Substitutions in a nanobody against a Bradyrhizobium carph-isopro domain protein

The target is a carph-isopro domain-containing protein from an unclassified Bradyrhizobium, possibly a single domain of it. The site combines helix surfaces with neighboring loops, and the binder is a nanobody (VHH).

Target sequence: MVQTSVPDMITSDSLIDALGGTKFVAAKLGVSPSTVSCWRERGIPSARWLAIVELASELGVEGVTLDALARLGGRA

Starting nanobody: QVQLQESGGGLVQAGGSLRLSCAASGGTIRRYNMAWFRQAPGKAREFAAGIAAFNGSTDYEDSVKGRFTISRDNAKNTMYLQMNSLKPEDTAVYYCAAVLSILTTGLDREERYKYWGKGTQVTVSS

Predicted complex (target, then binder):
Amino acid sequence: MVQTSVPDMITSDSLIDALGGTKFVAAKLGVSPSTVSCWRERGIPSARWLAIVELASELGVEGVTLDALARLGGRA
Amino acid sequence: QVQLQESGGGLVQAGGSLRLSCAASGGTIRRYNMAWFRQAPGKAREFAAGIAAFNGSTDYEDSVKGRFTISRDNAKNTMYLQMNSLKPEDTAVYYCAAVLSILTTGLDREERYKYWGKGTQVTVSS
Repeated sequence: MVQTSVPDMITSDSLIDALGGTKFVAAKLGVSPSTVSCWRERGIPSARWLAIVELASELGVEGVTLDALARLGGRA
Repeated sequence: QVQLQESGGGLVQAGGSLRLSCAASGGTIRRYNMAWFRQAPGKAREFAAGIAAFNGSTDYEDSVKGRFTISRDNAKNTMYLQMNSLKPEDTAVYYCAAVLSILTTGLDREERYKYWGKGTQVTVSS
């Protein structure tokens, strides 16, 4: 087993950064920056997961799937 | 859309050191998994070192582990490969590569990288 990395630590905070940051994600999803800032701490609502996957696909961000979002633990 | 330009290659004696740079434009490297691949004459391109965007974790091919160090400087939008204790078998064209990704494993999977530099020649004489 090759152990060359920290354990997989994807969080809502890290995901928002990977998608381009709070202001960018907010603009793309039509929500306020404060809403997206809340997501960093509390998780992304499950109602938003498909939009997040679509944004990631548009941006070419590898690894953002509904399964990955479910593993983060979203909000209802 | 990110463009990558390698530099820092050259001729060095065995046991010497070089630092390769991969300057990026058109994208912020903080968001990209990045790696160095190398191709010796007449051989397939092979993984040398990689760094994950998401958590900064690194991976190295066994033959370079302990001798090469990958790093990045987000302020300069540049990735580096510090190569110490160079051996003649390290002679190759070195390529930097990048992909937007949240994955932290599989950094050695060449097919995952979408953006590539033109390469820089490293020649290690004995």

All structures and outcomes here are computed predictions about the interface, not measurements. Numbering is sequential along each chain and follows no antibody scheme.

In the starting model, the binder's CDR3 lies along the target loop V61 to V64 and reaches target I10. Binder F54 in CDR2 rests on target I10 and S14, and binder R31 in CDR1 hydrogen-bonds to the backbone of target A18. Every substitution is in the binder. Each candidate is made from, and compared with, the parent, meaning the best design so far.

1. I102H has a predicted consequence for complex formation: a large loss. In the parent, I102 of CDR3 sits against target I10, G63 and V64 and forms a main-chain hydrogen bond with target E62. With histidine, the nanobody cannot be placed reliably. A polar ring probably suits this nonpolar patch poorly. The parent stays.

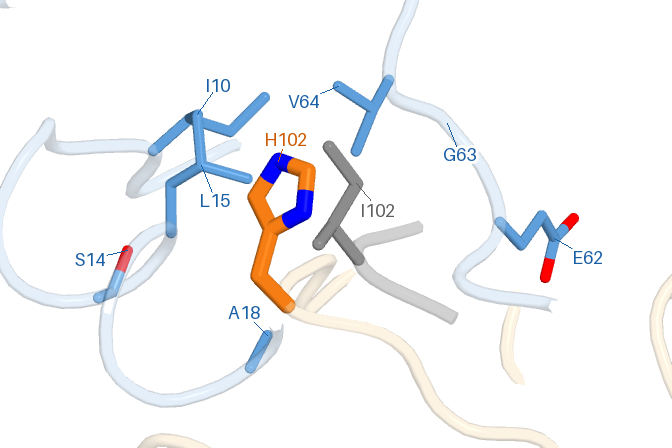
I102H, with the old side chain in gray, the new one in orange, and target residues including I10, G63 and V64 in blue. Dashes in these pictures mark polar contacts in a single prediction; the text counts only contacts that most of the models share.

2. In the modelled complex, the R112P candidate binds far less favorably than the parent. R112 in CDR3 lies against target E62 and forms a salt bridge with it. Proline removes the charge and restricts the backbone, and either could explain why no dependable binding geometry emerges. R112 is kept.

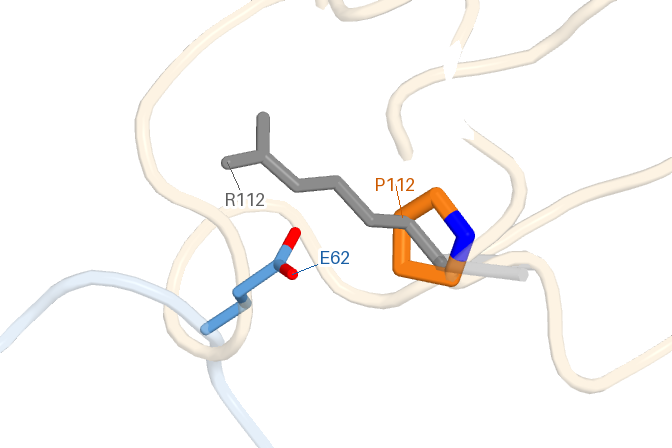
R112P laid onto the parent's pose, beside target E62.

3. On this prediction, D59Y, S101R and L103S together would make binding weaker. Binder D59 in CDR2 has no lasting contact. In CDR3, S101 hydrogen-bonds to target E62, and L103 covers target E62 and G63. The candidate's placement is uncertain. Arginine may be too long for the serine's position despite its complementary charge, but the effects cannot be separated. None is retained.

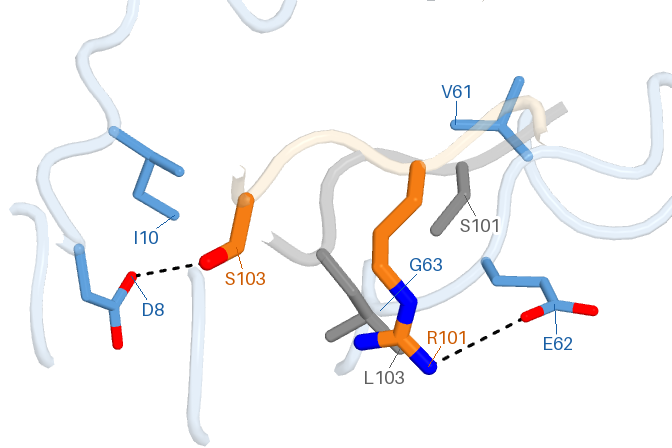
L103S and S101R near target V61, E62 and G63.

4. R30S with D59T is predicted to be roughly binding-neutral. R30 in CDR1 only grazes target D17, and serine makes no stable contact. Binder position 59 stays out of the interface with either side chain, so there seems little to lose or gain. The parent is unchanged.

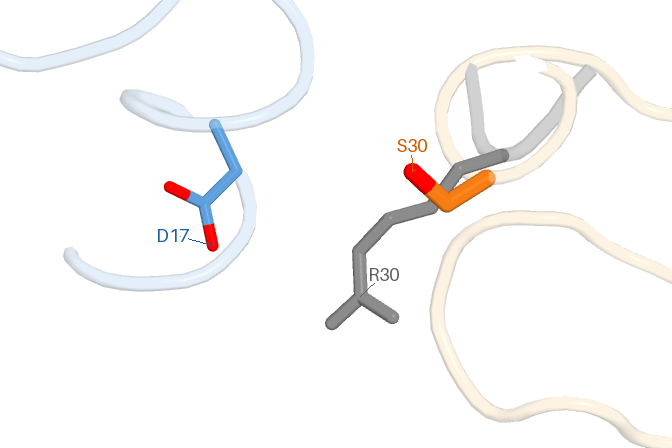
R30S beside target D17.

5. For T58R with I102L, the computed effect on complex formation is a loss. T58 in CDR2 does not engage the target, whereas I102 fits against target I10, G63 and V64. The candidate has no well-defined pose. Leucine is similarly nonpolar but branches differently, so shape may matter here, although the new arginine could also be responsible. Both are dropped.

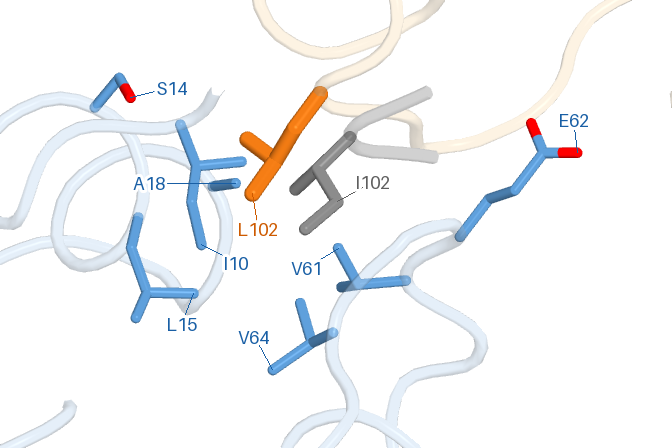
I102L among target I10, L15, V61 and V64.

6. The L100D candidate is modelled to bind far less favorably than the parent. L100 in CDR3 leans on target V61 and shares a backbone hydrogen bond with target E62. The aspartate model is too uncertain to show contacts. Plausibly, it gives up nonpolar packing while bringing a negative charge close to that glutamate. The parent stands.

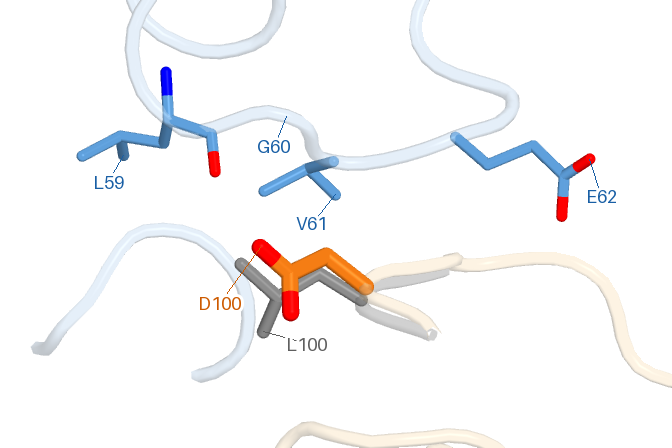
L100D laid onto the parent's pose, with target L59, G60, V61 and E62.

7. F54Y and L103N together would, as predicted, weaken binding. In the parent, F54 meets target I10 and S14, and L103 meets target E62 and G63. Both substitutions add polar groups that may be costly to bury, but without a trustworthy pose or separate tests, neither can be singled out. The candidate is set aside.

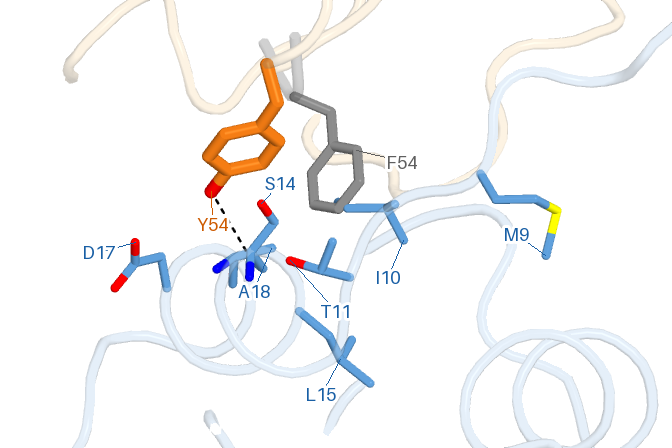
F54Y with target M9, I10, S14, D17 and A18.

8. N55D with L100K is a predicted loss for binding. N55 in CDR2 has no persistent contact in this parent, while L100 touches target V61. The new complex is poorly defined. Lysine may replace leucine's packing badly, or the added aspartate may be unwelcome near an acidic site. Neither is kept.

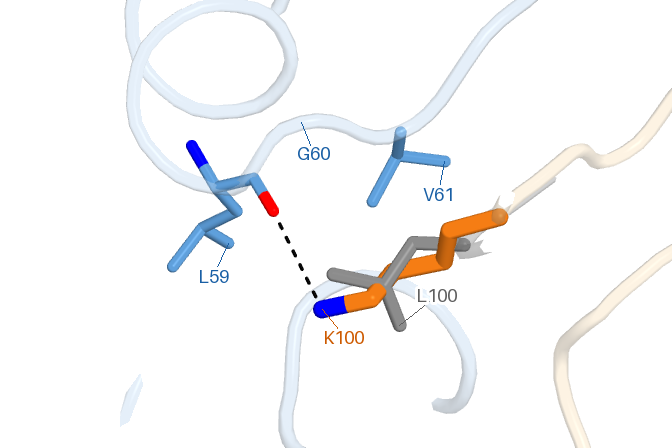
L100K beside target L59, G60 and V61.

9. The expected consequence of L100R for complex formation is a gain. Arginine preserves the packing on target V61 and the backbone bond with target E62. It also touches target L59 and hydrogen-bonds to the backbone of target A18. Its aliphatic stem appears to stand in for leucine, while its guanidinium tip supplies a donor that leucine lacks. This candidate becomes the parent.

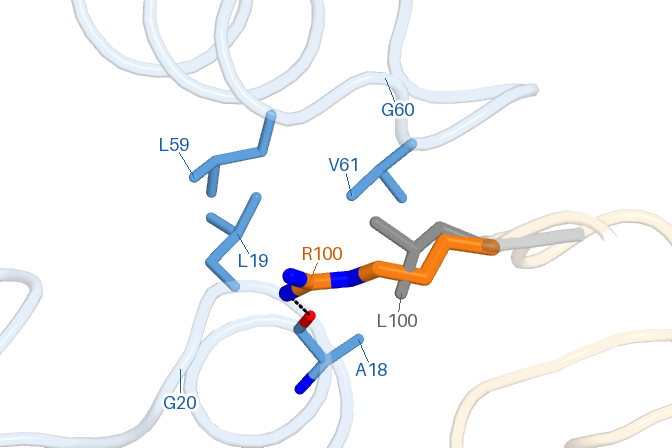
L100R with target A18, L19, L59 and V61.

10. With T28P, V99I and T104I, the modelled nanobody binds more favorably than the parent. Position 28 in CDR1 has no regular contact before or after, and position 99 in CDR3 rests on target E62 either way. The visible change is further along CDR3, where T104 only brushes target P7 but I104 packs against target D8. That packing may help, though no substitution is tested alone. All three carry forward.

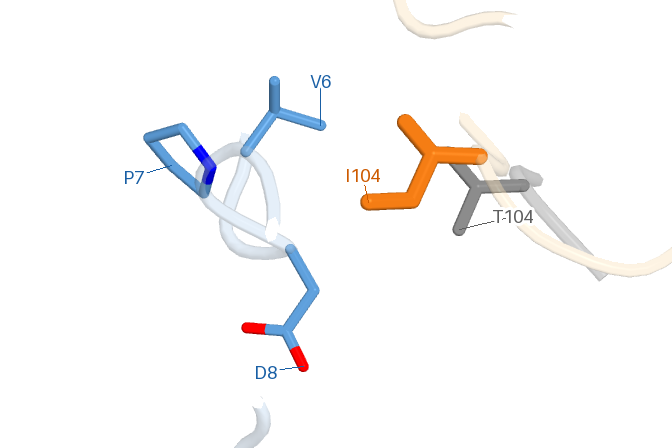
T104I beside target V6, P7 and D8.

11. By computation, R31E, N55L and R100Y would make binding much weaker. In the parent, each original side chain hydrogen-bonds to target backbone: R31 at D17, N55 at P7 and R100 at A18. The candidate finds no convincing pose. Glutamate and leucine side chains cannot donate such bonds, tyrosine has a different geometry, and E31 may repel target D17. Their shares of the loss are unknown, and the parent stays.

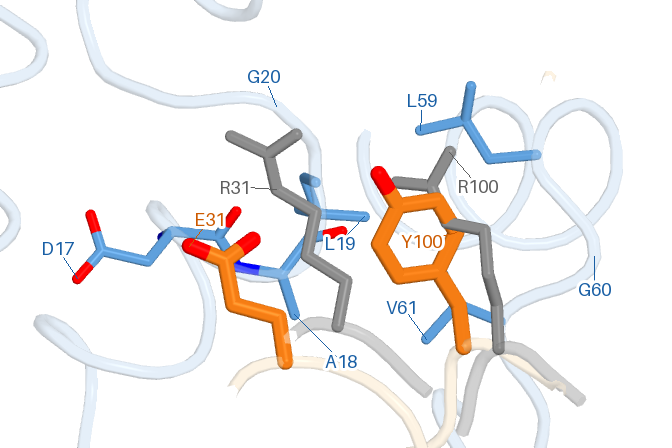
R100Y and R31E with target D17, A18, G20 and V61.

12. The reversion R100L is a large predicted loss for binding. Leucine still touches target V61 and keeps the backbone bond with target E62, but the bond to target A18 disappears. Binder I104 also loses its packing on target D8. This suggests that arginine helps seat the wider CDR3 loop as well as making its own contacts. R100 remains.

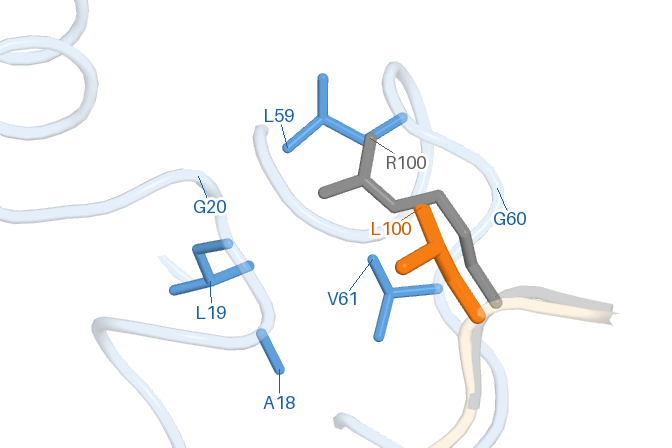
R100L with target A18, L19, L59 and V61.

13. F54L, S57N and S101L have a joint predicted effect on complex formation: a large loss. The parent's F54 spans target M9, I10 and S14, its S101 hydrogen-bonds to target E62, and its S57 in CDR2 has no steady partner. The candidate's contacts cannot be assigned reliably. Losing the aromatic face or the serine hydroxyl could each be costly, but neither change is isolated. All three are discarded.

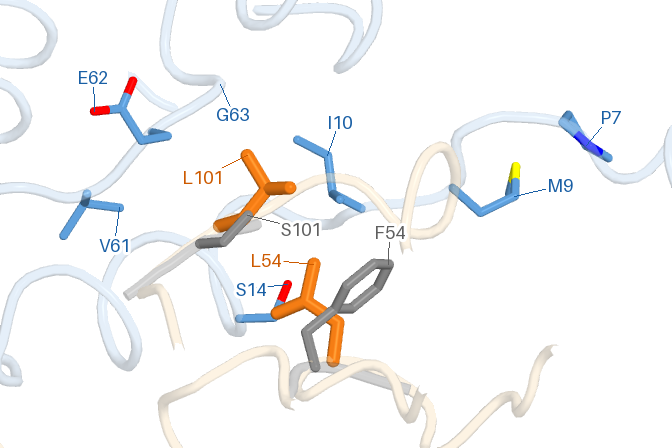
F54L and S101L with target M9, I10, S14 and E62.

14. In the computed complex, the L103K candidate binds less favorably than the parent. Lysine lies against target E62 and G63 just as leucine does, and no salt bridge appears despite the opposite charges. The contacts do not explain the decline. The parent is retained.

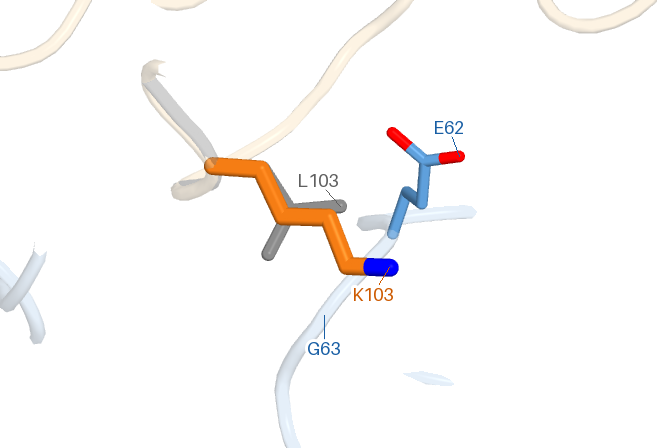
L103K beside target E62 and G63.

15. On this prediction, A53S would leave binding about the same. Although this CDR2 position neighbors binder F54, neither alanine nor serine holds a contact with the target, so the added hydroxyl apparently finds no partner there. The substitution is not carried forward.

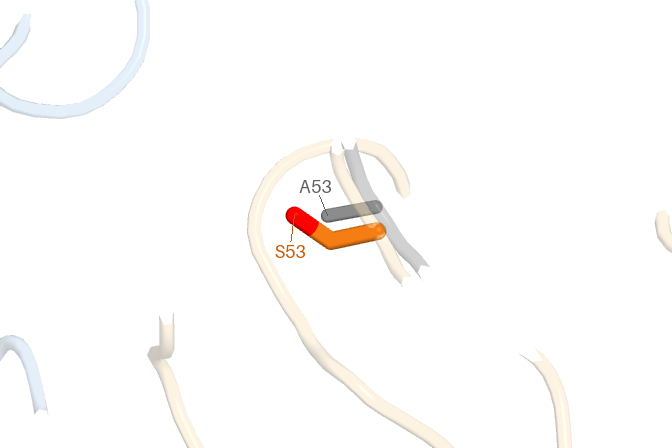
A53S, with no target residue close enough to be drawn.

16. S101P is a large computed loss for binding. Serine sits against target E62 and hydrogen-bonds to it, whereas the proline candidate has no credible placement. Proline lacks both the hydroxyl and the backbone NH, and may distort the stretch where binder R100 and I102 pair with the target's main chain. S101 stays.

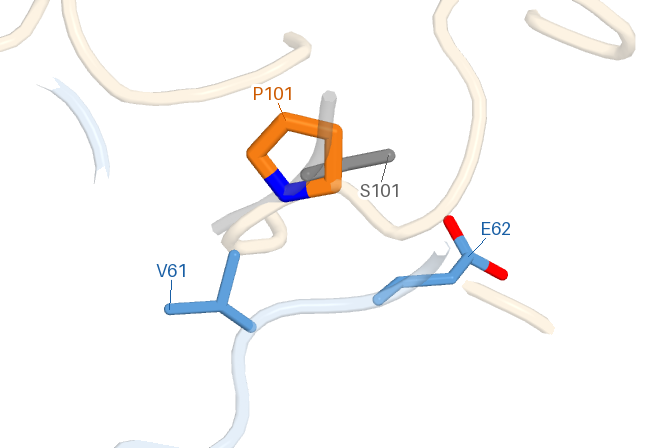
S101P laid onto the parent's pose, with target V61 and E62.

17. For N55T with L103K, the predicted effect on complex formation is a gain. T55 gives up the asparagine's hydrogen bond to the backbone of target P7, and K103 keeps the packing on target E62 and G63. Elsewhere, binder R31 gains a salt bridge with target D17, and binder F54 leaves target M9 while gaining D17 and A18. Since L103K alone fares worse on the same parent, N55T makes the difference, at least alongside K103. It may let CDR1 and CDR2 settle toward the target helix. Both substitutions are kept.

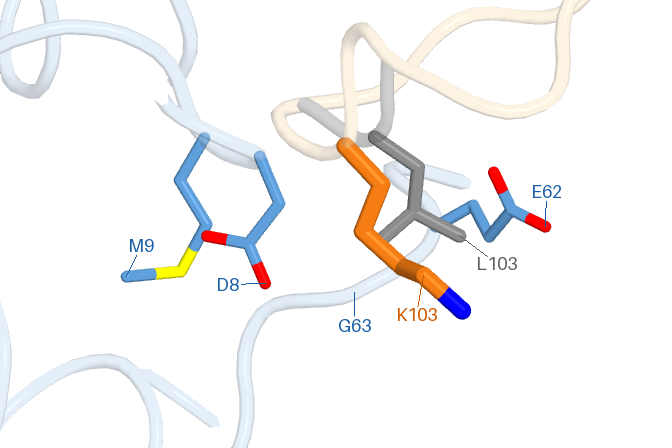
L103K with target D8, M9, E62 and G63.

Candidate 17 is the best design overall and is predicted to bind far more favorably than the start. It carries T28P, N55T, V99I, L100R, L103K and T104I.

Final nanobody: QVQLQESGGGLVQAGGSLRLSCAASGGPIRRYNMAWFRQAPGKAREFAAGIAAFTGSTDYEDSVKGRFTISRDNAKNTMYLQMNSLKPEDTAVYYCAAIRSIKITGLDREERYKYWGKGTQVTVSS

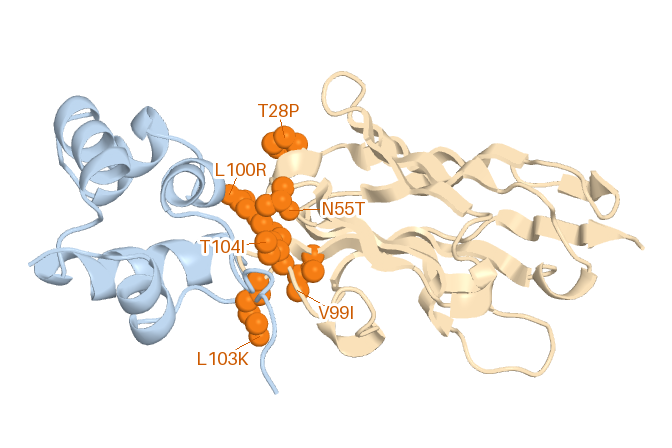
The whole final complex, with the target in pale blue, the binder in pale orange, and side chains that differ from the start as orange spheres.

Against this target, the predictions favor a CDR3 built around target E62. Binder R100 and I102 pair with its backbone, the small hydroxyl side chain of S101 hydrogen-bonds to it, and R112 supplies the opposing charge, with I99 and K103 packed alongside. Position 102 favors isoleucine against target I10, G63 and V64. Position 100 favors arginine, which both covers target V61 and reaches the backbone of target A18. In the final model, binder I104 extends the interface by pairing with the backbone of target D8 and lying against M9 and I10.

On the target helix, the favored arrangement has aromatic binder F54 over target S14, D17 and A18, with binder R30 and R31 forming salt bridges to D17. Lysine at 103 is favored only together with threonine at 55, so a substitution that loses alone can still belong to a better combination.

The predictions argue against proline at 101 or 112, histidine at 102, and aspartate or a return to leucine at 100. Replacing F54 or R31, or putting a long side chain at 101, also looks unfavorable, although that evidence comes only from combined substitutions. Modest changes at positions without target contacts, such as A53S, appear to offer little.